Engineer: A phenylalanine on one strand of the target meets both helices of our 63-residue minibinder. The target is the ATP synthase epsilon chain from the Patescibacteria group.

Target sequence: MSKQLKLKIVTPEKLILEEDVFSVTVPTTEGEITILPDHIPLVSGLASGDIVARNKEGEIPIALVGGFVEVKNNENKETEVAILADFAENVGEITEEMIEKAKQKAEELRKQALNKEVVDYEHFETELERSLTRVKIADKWKNKKYQK

Starting binder: SNMTAAEVKREALRLLRRLYRKADAAGKDPNYGIPGVSPAEFARFNRELLRALRRRIRRVAAL

Co-folded model of the target and the binder:
């Protein structure tokens, strides 16, 4: 029987995923790592990209922007992984309409930068990064088998 | 649904503040390290993490 870890992914506004999984692969700011049961404790920032969880039914890809990860072992020697993201969405929930809108938003933002119309750089960078990440991750997974 | 927006926000803040406390403690522990990371690299990484966490706490609290 394969050992599992307890995975929880939240944003400030909603719960994205709460599952027992065999592993989770995360894009830390210092590189990609795969977390397995009994992993050492860890606190790290996450780069934009995808989180890939794996259970008996396959892979669960989650698109992510702006996050942090905590790995700890509880009193029952169970490994817990908690992820907080500014933005996260299950790839299986990304529709073609959402992809098209993200492409249009990214183009709009690019035009604002080229025309020197950007007023709030922090908001601009956040919206651009979210739009580009959605497009990139949706494209990465569009022809792959995964849990929807 | 299982949780309200207010409950999720509270849980997010609780997690963020816990992460800040752990990162702060790690930076003050002379025996703490990450395999394959020099003490200087860890110090830089940890300062950046603390800065990012503080900014995120402020932003989420304002929601």
């Amino acid at each position: 029987m394969s050992k599992q870890l307890k995975l929880k992914i939240v944003t400030p506004e909603k719960l994205i995923l709460e599952e027992d999984v065999f592993s989770v692969t995360v894009p830390t700011t210092e590189g990609e790592i795969t977390i397995l049961p009994d992993h050492i404790p860890l606190v790290s920032g996450l780069a934009s990209g995808d989180i890939v969880a794996r259970n008996k039914e396959g892979e669960i890809p989650i698109a992510l922007v702006g996050g942090f990860v905590e790995v700890k072992n509880n009193e029952n020697k169970e490994t817990e992984v908690a992820i907080l993201a500014d933005f996260a969405e299950n790839v299986g929930e990304i529709t073609e309409e959402m992809i098209e809108k993200a492409k249009q938003k990214a183009e709009e933002l690019r035009k604002q930068a080229l025309n020197k119309e950007v007023v709030d750089y922090e908001h601009f960078e956040t919206e651009l990064e979210r739009s580009l990440t959605r497009v990139k991750i949706a494209d990465k997974w569009k022809n792959k088998k995964y849990q929807k | 649904s299982n949780m309200t927006a207010a409950e999720v926000k509270r849980e997010a803040l609780r997690l963020l503040r816990r992460l800040y406390r752990k990162a702060d403690a790690a930076g003050k522990d002379p025996n703490y390290g990450i395999p394959g990371v020099s003490p200087a690299e860890f110090a830089r990484f940890n300062r950046e993490l603390l800065r990012a966490l503080r900014r995120r706490i402020r932003r989420v609290a304002a929601l």

Analyst: Every structure and binding verdict here comes from computation, not experiment. Each variant is compared with the parent, the best design so far, and only an improvement carries forward.

Engineer: Binder L49, on helix 2, rests against target V43 and F68. With L49K, would the binder hold on more firmly?

Analyst: No, far less firmly, by prediction. The variant has no reliable placement, but putting a charge against two hydrophobic residues is probably costly.

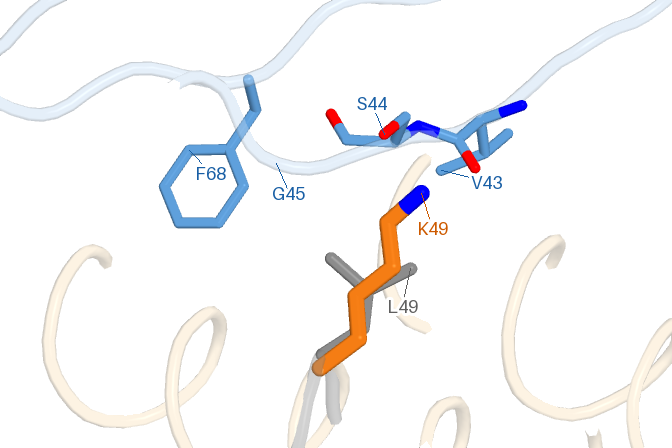
L49K overlaid on the parent's pose near target V43, S44 and F68, with the old side chain gray, the new one orange and target residues blue. In every panel, a dashed line is a polar contact in that particular model; the discussion ignores those that don't recur across predictions.

Engineer: Binder R18, on helix 1, forms a salt bridge with target E70 near the positive K72. True or false: R18A binds less tightly.

Analyst: True, predicted binding weakens, and no dependable pose emerges. The lost bridge may matter more than any relief from repulsion.

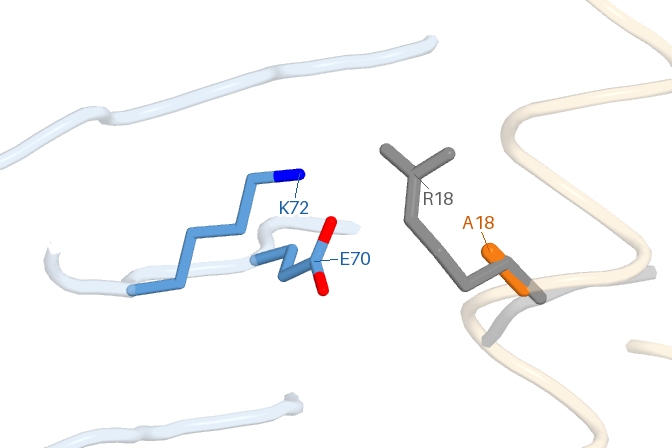
R18A beside target E70 and K72.

Engineer: Binder R59, on helix 2, pairs with target E122. Does R59K retain less affinity?

Analyst: No, computed affinity is about the same, so R59 stays. Lysine keeps both the charge and the salt bridge.

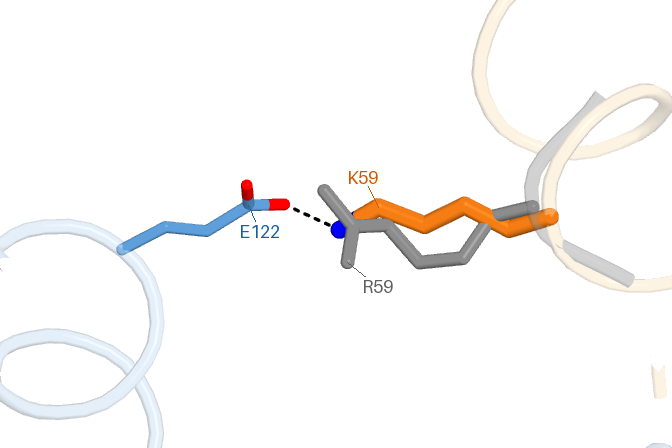
R59K beside target E122.

Engineer: Binder A26, on helix 1, has no consistent contact. After A26L, does the binder attach better?

Analyst: Yes, it is predicted to, and this becomes the parent. Leucine reaches target L42, plausibly extending the hydrophobic interface. Binder A12 and A23 also gain contact with target P12 and V43 respectively, and binder Y32 hydrogen-bonds to the target's P41 backbone.

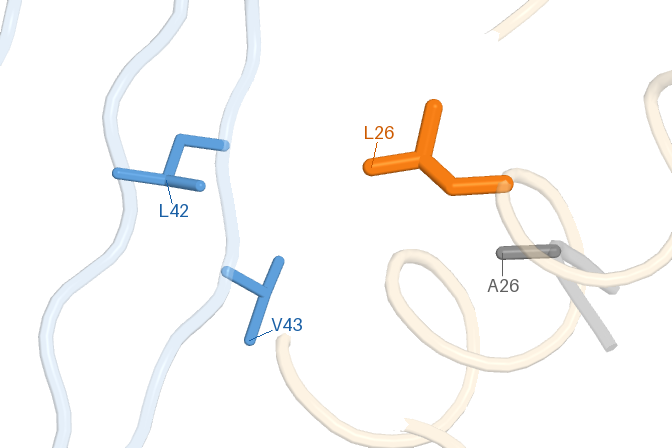
A26L beside target L42 and V43.

Engineer: Binder K22, a helical turn away, now touches only target V43. If K22R were the sole difference, would binding remain the same?

Analyst: No, modelled binding increases, and R22 carries forward. It forms a salt bridge with target E70, which lysine loses in the A26L parent. Arginine's longer reach may suit that gap.

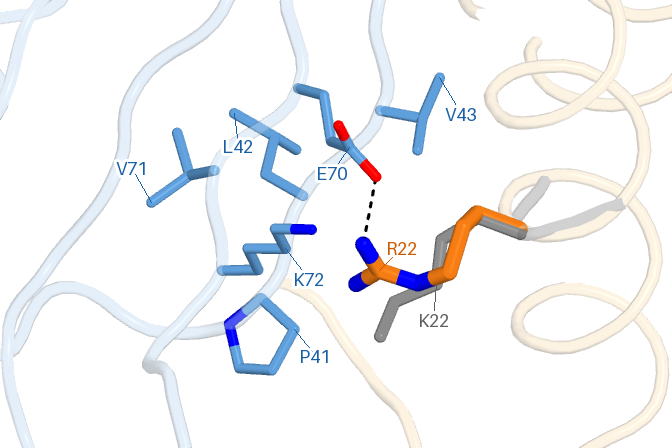
K22R near target V43, E70 and K72.

Engineer: Binder L26 sits against target L42. Does L26W leave the target more firmly bound?

Analyst: No, the predicted hold is far weaker. Tryptophan touches target P41, L42 and V43, but the contacts gained by binder A12, A23 and Y32 disappear. Its bulk probably disturbs how the binder seats.

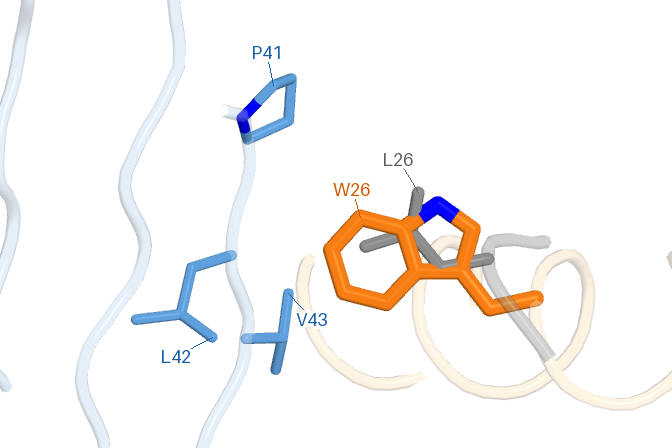
L26W beside target P41, L42 and V43.

Engineer: In this parent, binder R59 pairs with target D86. Would R59N give a firmer hold?

Analyst: No, the expected hold is about the same. Asparagine makes no lasting contact, and binder R56 loses its hydrogen bond to target G66, so the bridge from position 59 seems dispensable.

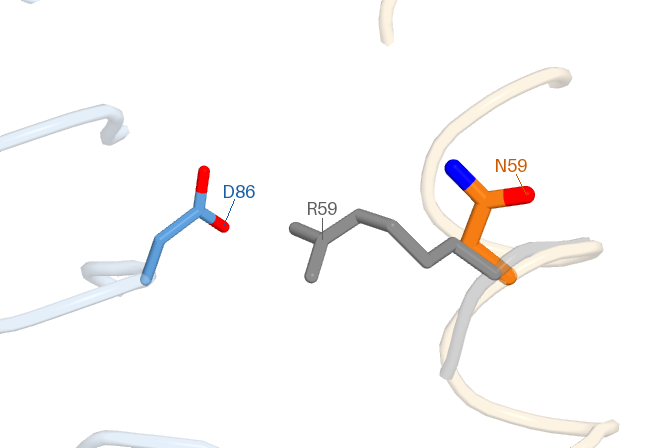
R59N beside target D86.

Engineer: Binder F45, on helix 2, lies against target E30. True or false: F45Y binds less tightly.

Analyst: False; predicted binding is roughly equal. Tyrosine adds hydrogen bonds to target S44 and the G45 backbone, which perhaps only repay the cost of taking its hydroxyl out of water.

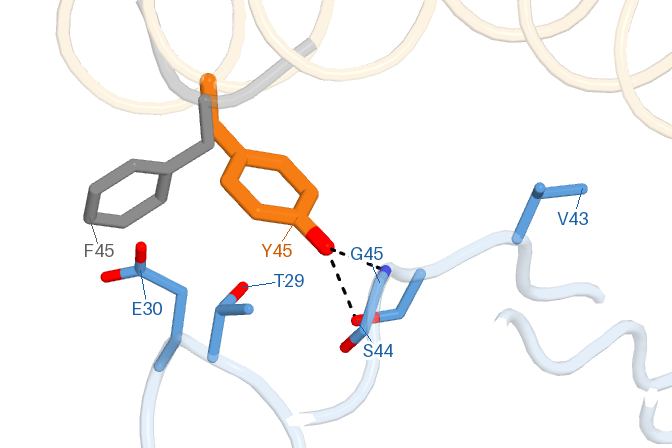
F45Y near target E30, S44 and G45.

Engineer: Binder R22 pairs with target E70. Binder R56, on helix 2, touches target F68, bridges to D86 and hydrogen-bonds to the G66 backbone. Does R22K/R56M retain less affinity?

Analyst: Yes, computed affinity falls. Lysine still bridges to target E70, while methionine touches target P12, F68, L84 and D86 without arginine's polar bonds. Binder L26 also leaves target L42. Either swap could be responsible.

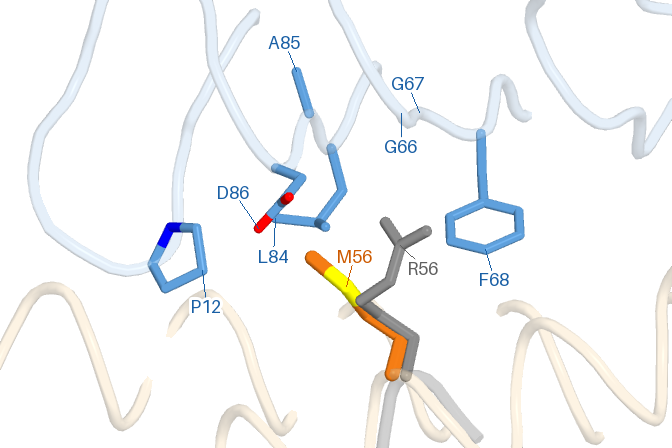
R56M near target G66, F68, L84 and D86.

Engineer: Binder L19, on helix 1, contacts target V43, F68 and E70, and binder F45 contacts target E30. Does L19M/F45R attach better?

Analyst: Yes, predicted attachment improves, and both swaps join the parent. Methionine lies across target F68, V69, E70, A82 and I83, while arginine forms a salt bridge with target E30. Flexible packing and charge pairing could each help, but this variant cannot separate them.

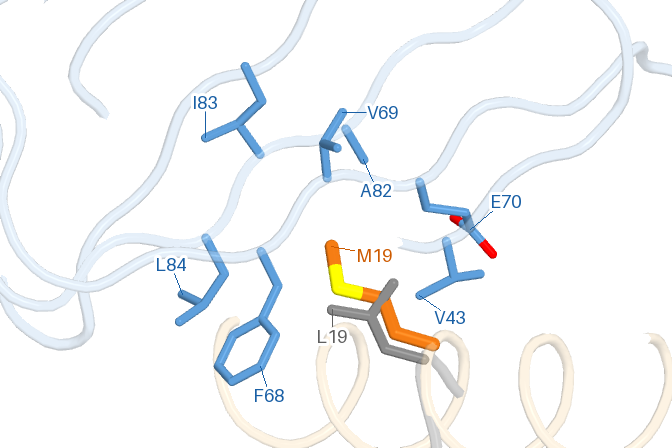
L19M near target F68, V69, E70, A82 and I83.

Engineer: Binder V8, early in helix 1, touches target E13 and K14. With V8H alone, would binding remain the same?

Analyst: Yes, roughly, in the prediction. Histidine touches the same two residues, suggesting some latitude at this end of the interface.

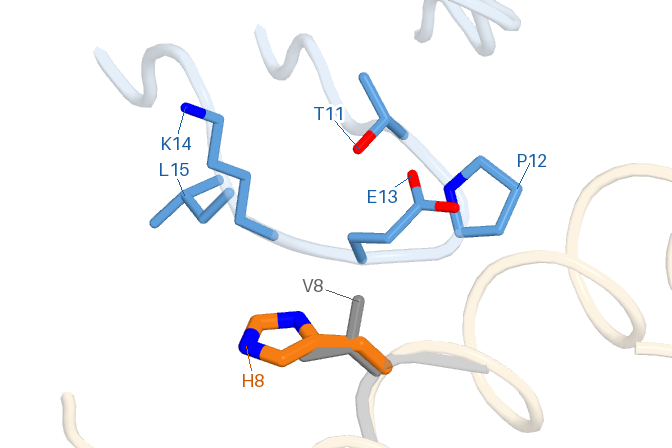
V8H near target E13 and K14.

Engineer: Binder R22 now touches target V43 and K72 as well as pairing with E70, and binder R56 keeps its partners. Does R22K/R56M leave the target more firmly bound than this parent does?

Analyst: No, about as firmly, as modelled, so both arginines stay. Lysine touches only target V43, and methionine meets target F68, L84 and D86. Both salt bridges go, so the contacts don't explain why this parent tolerates the pair.

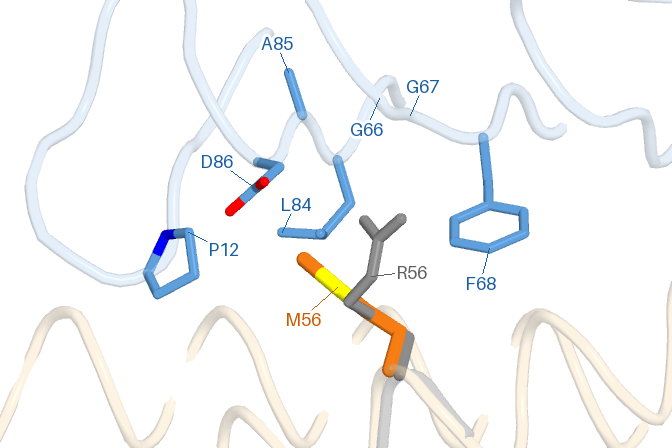
R56M near target G66, F68, L84 and D86.

Engineer: Binder M19 spans the target strands bearing F68 and A82, while binder L49 meets target V43, S44 and F68. Would M19W/L49N hold on more firmly?

Analyst: No, it is predicted to hold far less firmly, with no trustworthy pose. Tryptophan may crowd the strands, asparagine may be too polar for its patch, or both.

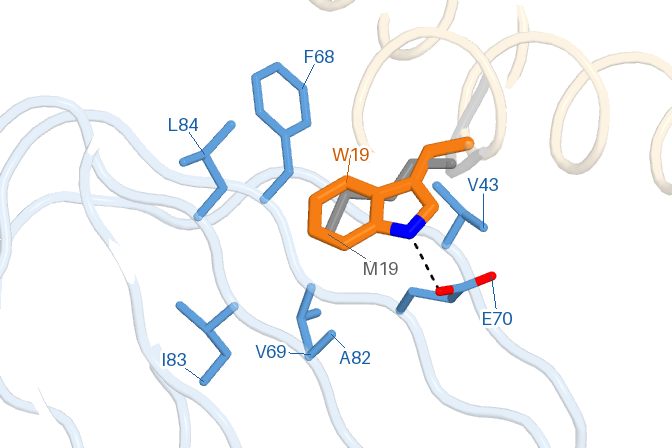
M19W near target V43, F68, E70 and A82.

Engineer: Binder R18 still pairs with target E70, next to binder M19 on those strands. True or false: R18Y/M19Y binds less tightly.

Analyst: True, and the predicted loss is large. Binder Y18 hydrogen-bonds to target E70, and binder Y19 touches target F68, E70 and L84. The bridge from binder E11 to target K8 also disappears. Lost charge pairing and stiff rings are both plausible causes.

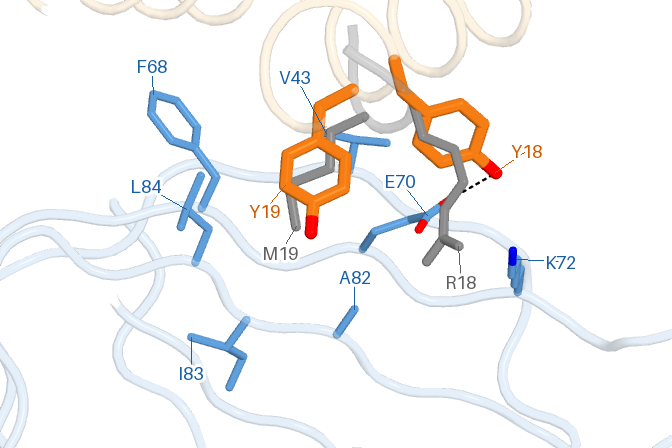
R18Y/M19Y near target F68, E70, K72 and L84.

Engineer: Binder R45 bridges to target E30. Does R45K retain less affinity?

Analyst: No, expected affinity is about level. Lysine supplies the same charge and preserves the bridge.

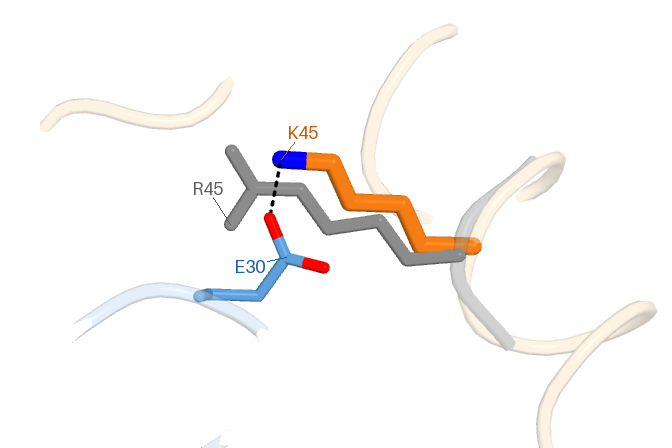
R45K beside target E30.

Engineer: The binder's L15, on helix 1, rests on target V10. Does L15W attach better?

Analyst: No, it is predicted to attach less well. Tryptophan reaches target K8, V10, A82 and I83, but binder M19 loses target I83, and binder R22 no longer nestles against target E70. The large ring may displace its neighbors.

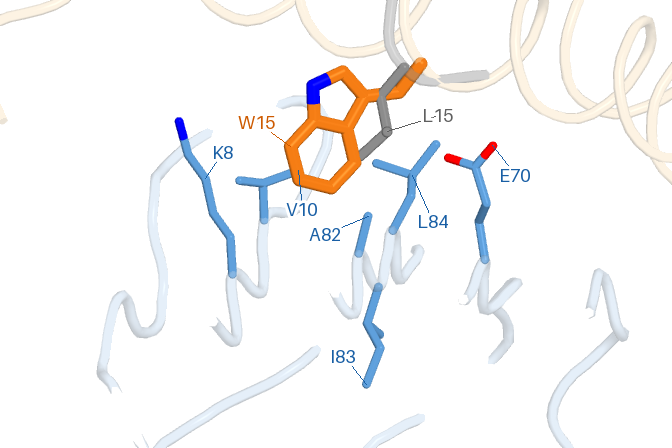
L15W near target K8, V10, A82 and I83.

Engineer: Binder L53, on helix 2, leans on target F68. If L53T were the only change, would binding remain the same?

Analyst: Yes, computed binding is about equal. The shorter threonine only grazes target F68, so this contact appears secondary, perhaps because other binder residues still cover the ring.

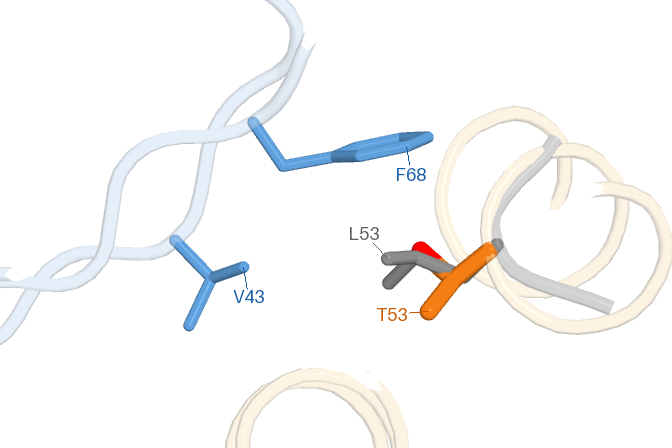
L53T near target V43 and F68.

Engineer: Back to binder R45 and its bridge to target E30. Does R45L leave the target more firmly bound?

Analyst: No, about as firmly, by prediction. Leucine touches target E30 without a salt bridge, so charge seems optional here. That points toward M19 in the earlier paired gain, though no variant isolates L19M.

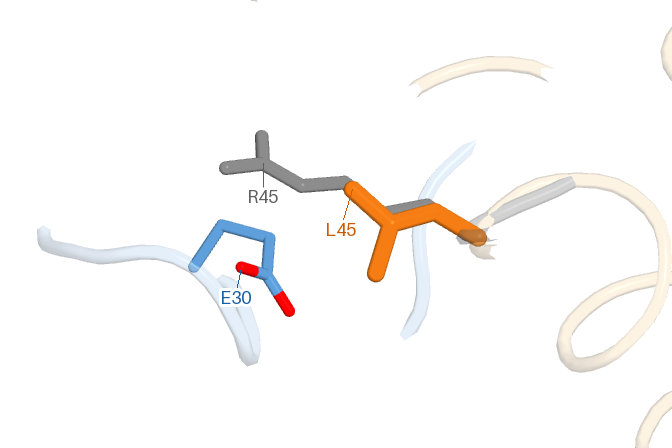
R45L beside target E30.

Engineer: Binder R22 contacts target V43, E70 and K72, and binder V60, late in helix 2, touches target P12. Would R22A/V60A hold on more firmly?

Analyst: No, the modelled hold weakens. Binder A22 touches target E70 without a bridge, while binder A60 meets target P12 and E13. Binder Y32 also loses its hydrogen bond. Removing arginine is a plausible cause, but V60A may contribute.

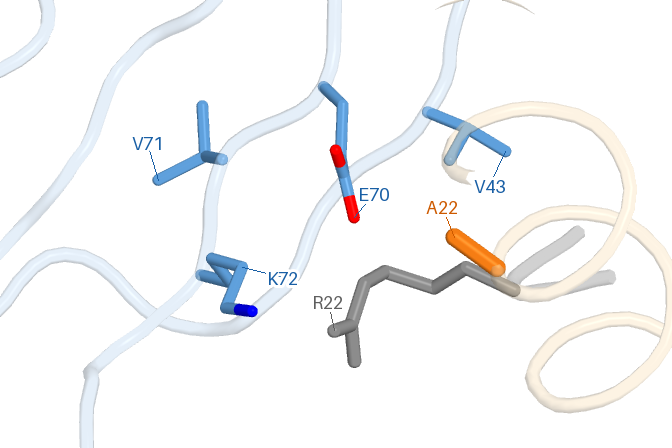
R22A near target V43, E70 and K72.

Engineer: Which design ranks highest overall?

Analyst: The one carrying L19M/K22R/A26L/F45R. It is predicted to bind far better than the start, and its interface is modelled with confidence.

Final binder: SNMTAAEVKREALRLLRRMYRRADALGKDPNYGIPGVSPAEFARRNRELLRALRRRIRRVAAL

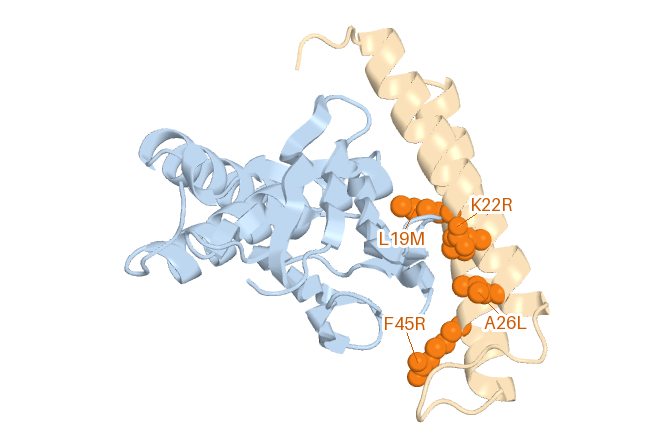
The final complex, with the target pale blue, the binder pale orange and the side chains of L19M/K22R/A26L/F45R as orange spheres.

Engineer: What does this target want from a binder?

Analyst: The predictions favor medium-sized hydrophobic side chains over the target's strands. Binder L49 covers target V43 and F68, binder M19 stretches from target F68 to I83, and binder L15 meets target V10. At binder position 26, leucine beats both alanine and tryptophan, apparently reaching target L42 without crowding it.

They also favor arginines at binder positions 18 and 22, facing target E70, although the advantage over lysine at 22 may depend on the surrounding sequence. Binder positions 8, 45, 53 and 59 tolerate the swaps tried, and extra polar bonds at 45 bring no clear benefit.

The predictions argue against lysine at binder position 49, alanine at 18 and tryptophan at 15 or 26. Large aromatics at 19 are suspect too, though they appear only in paired swaps. A side chain that touches more of this target can still lower predicted affinity when its neighbors lose their fit.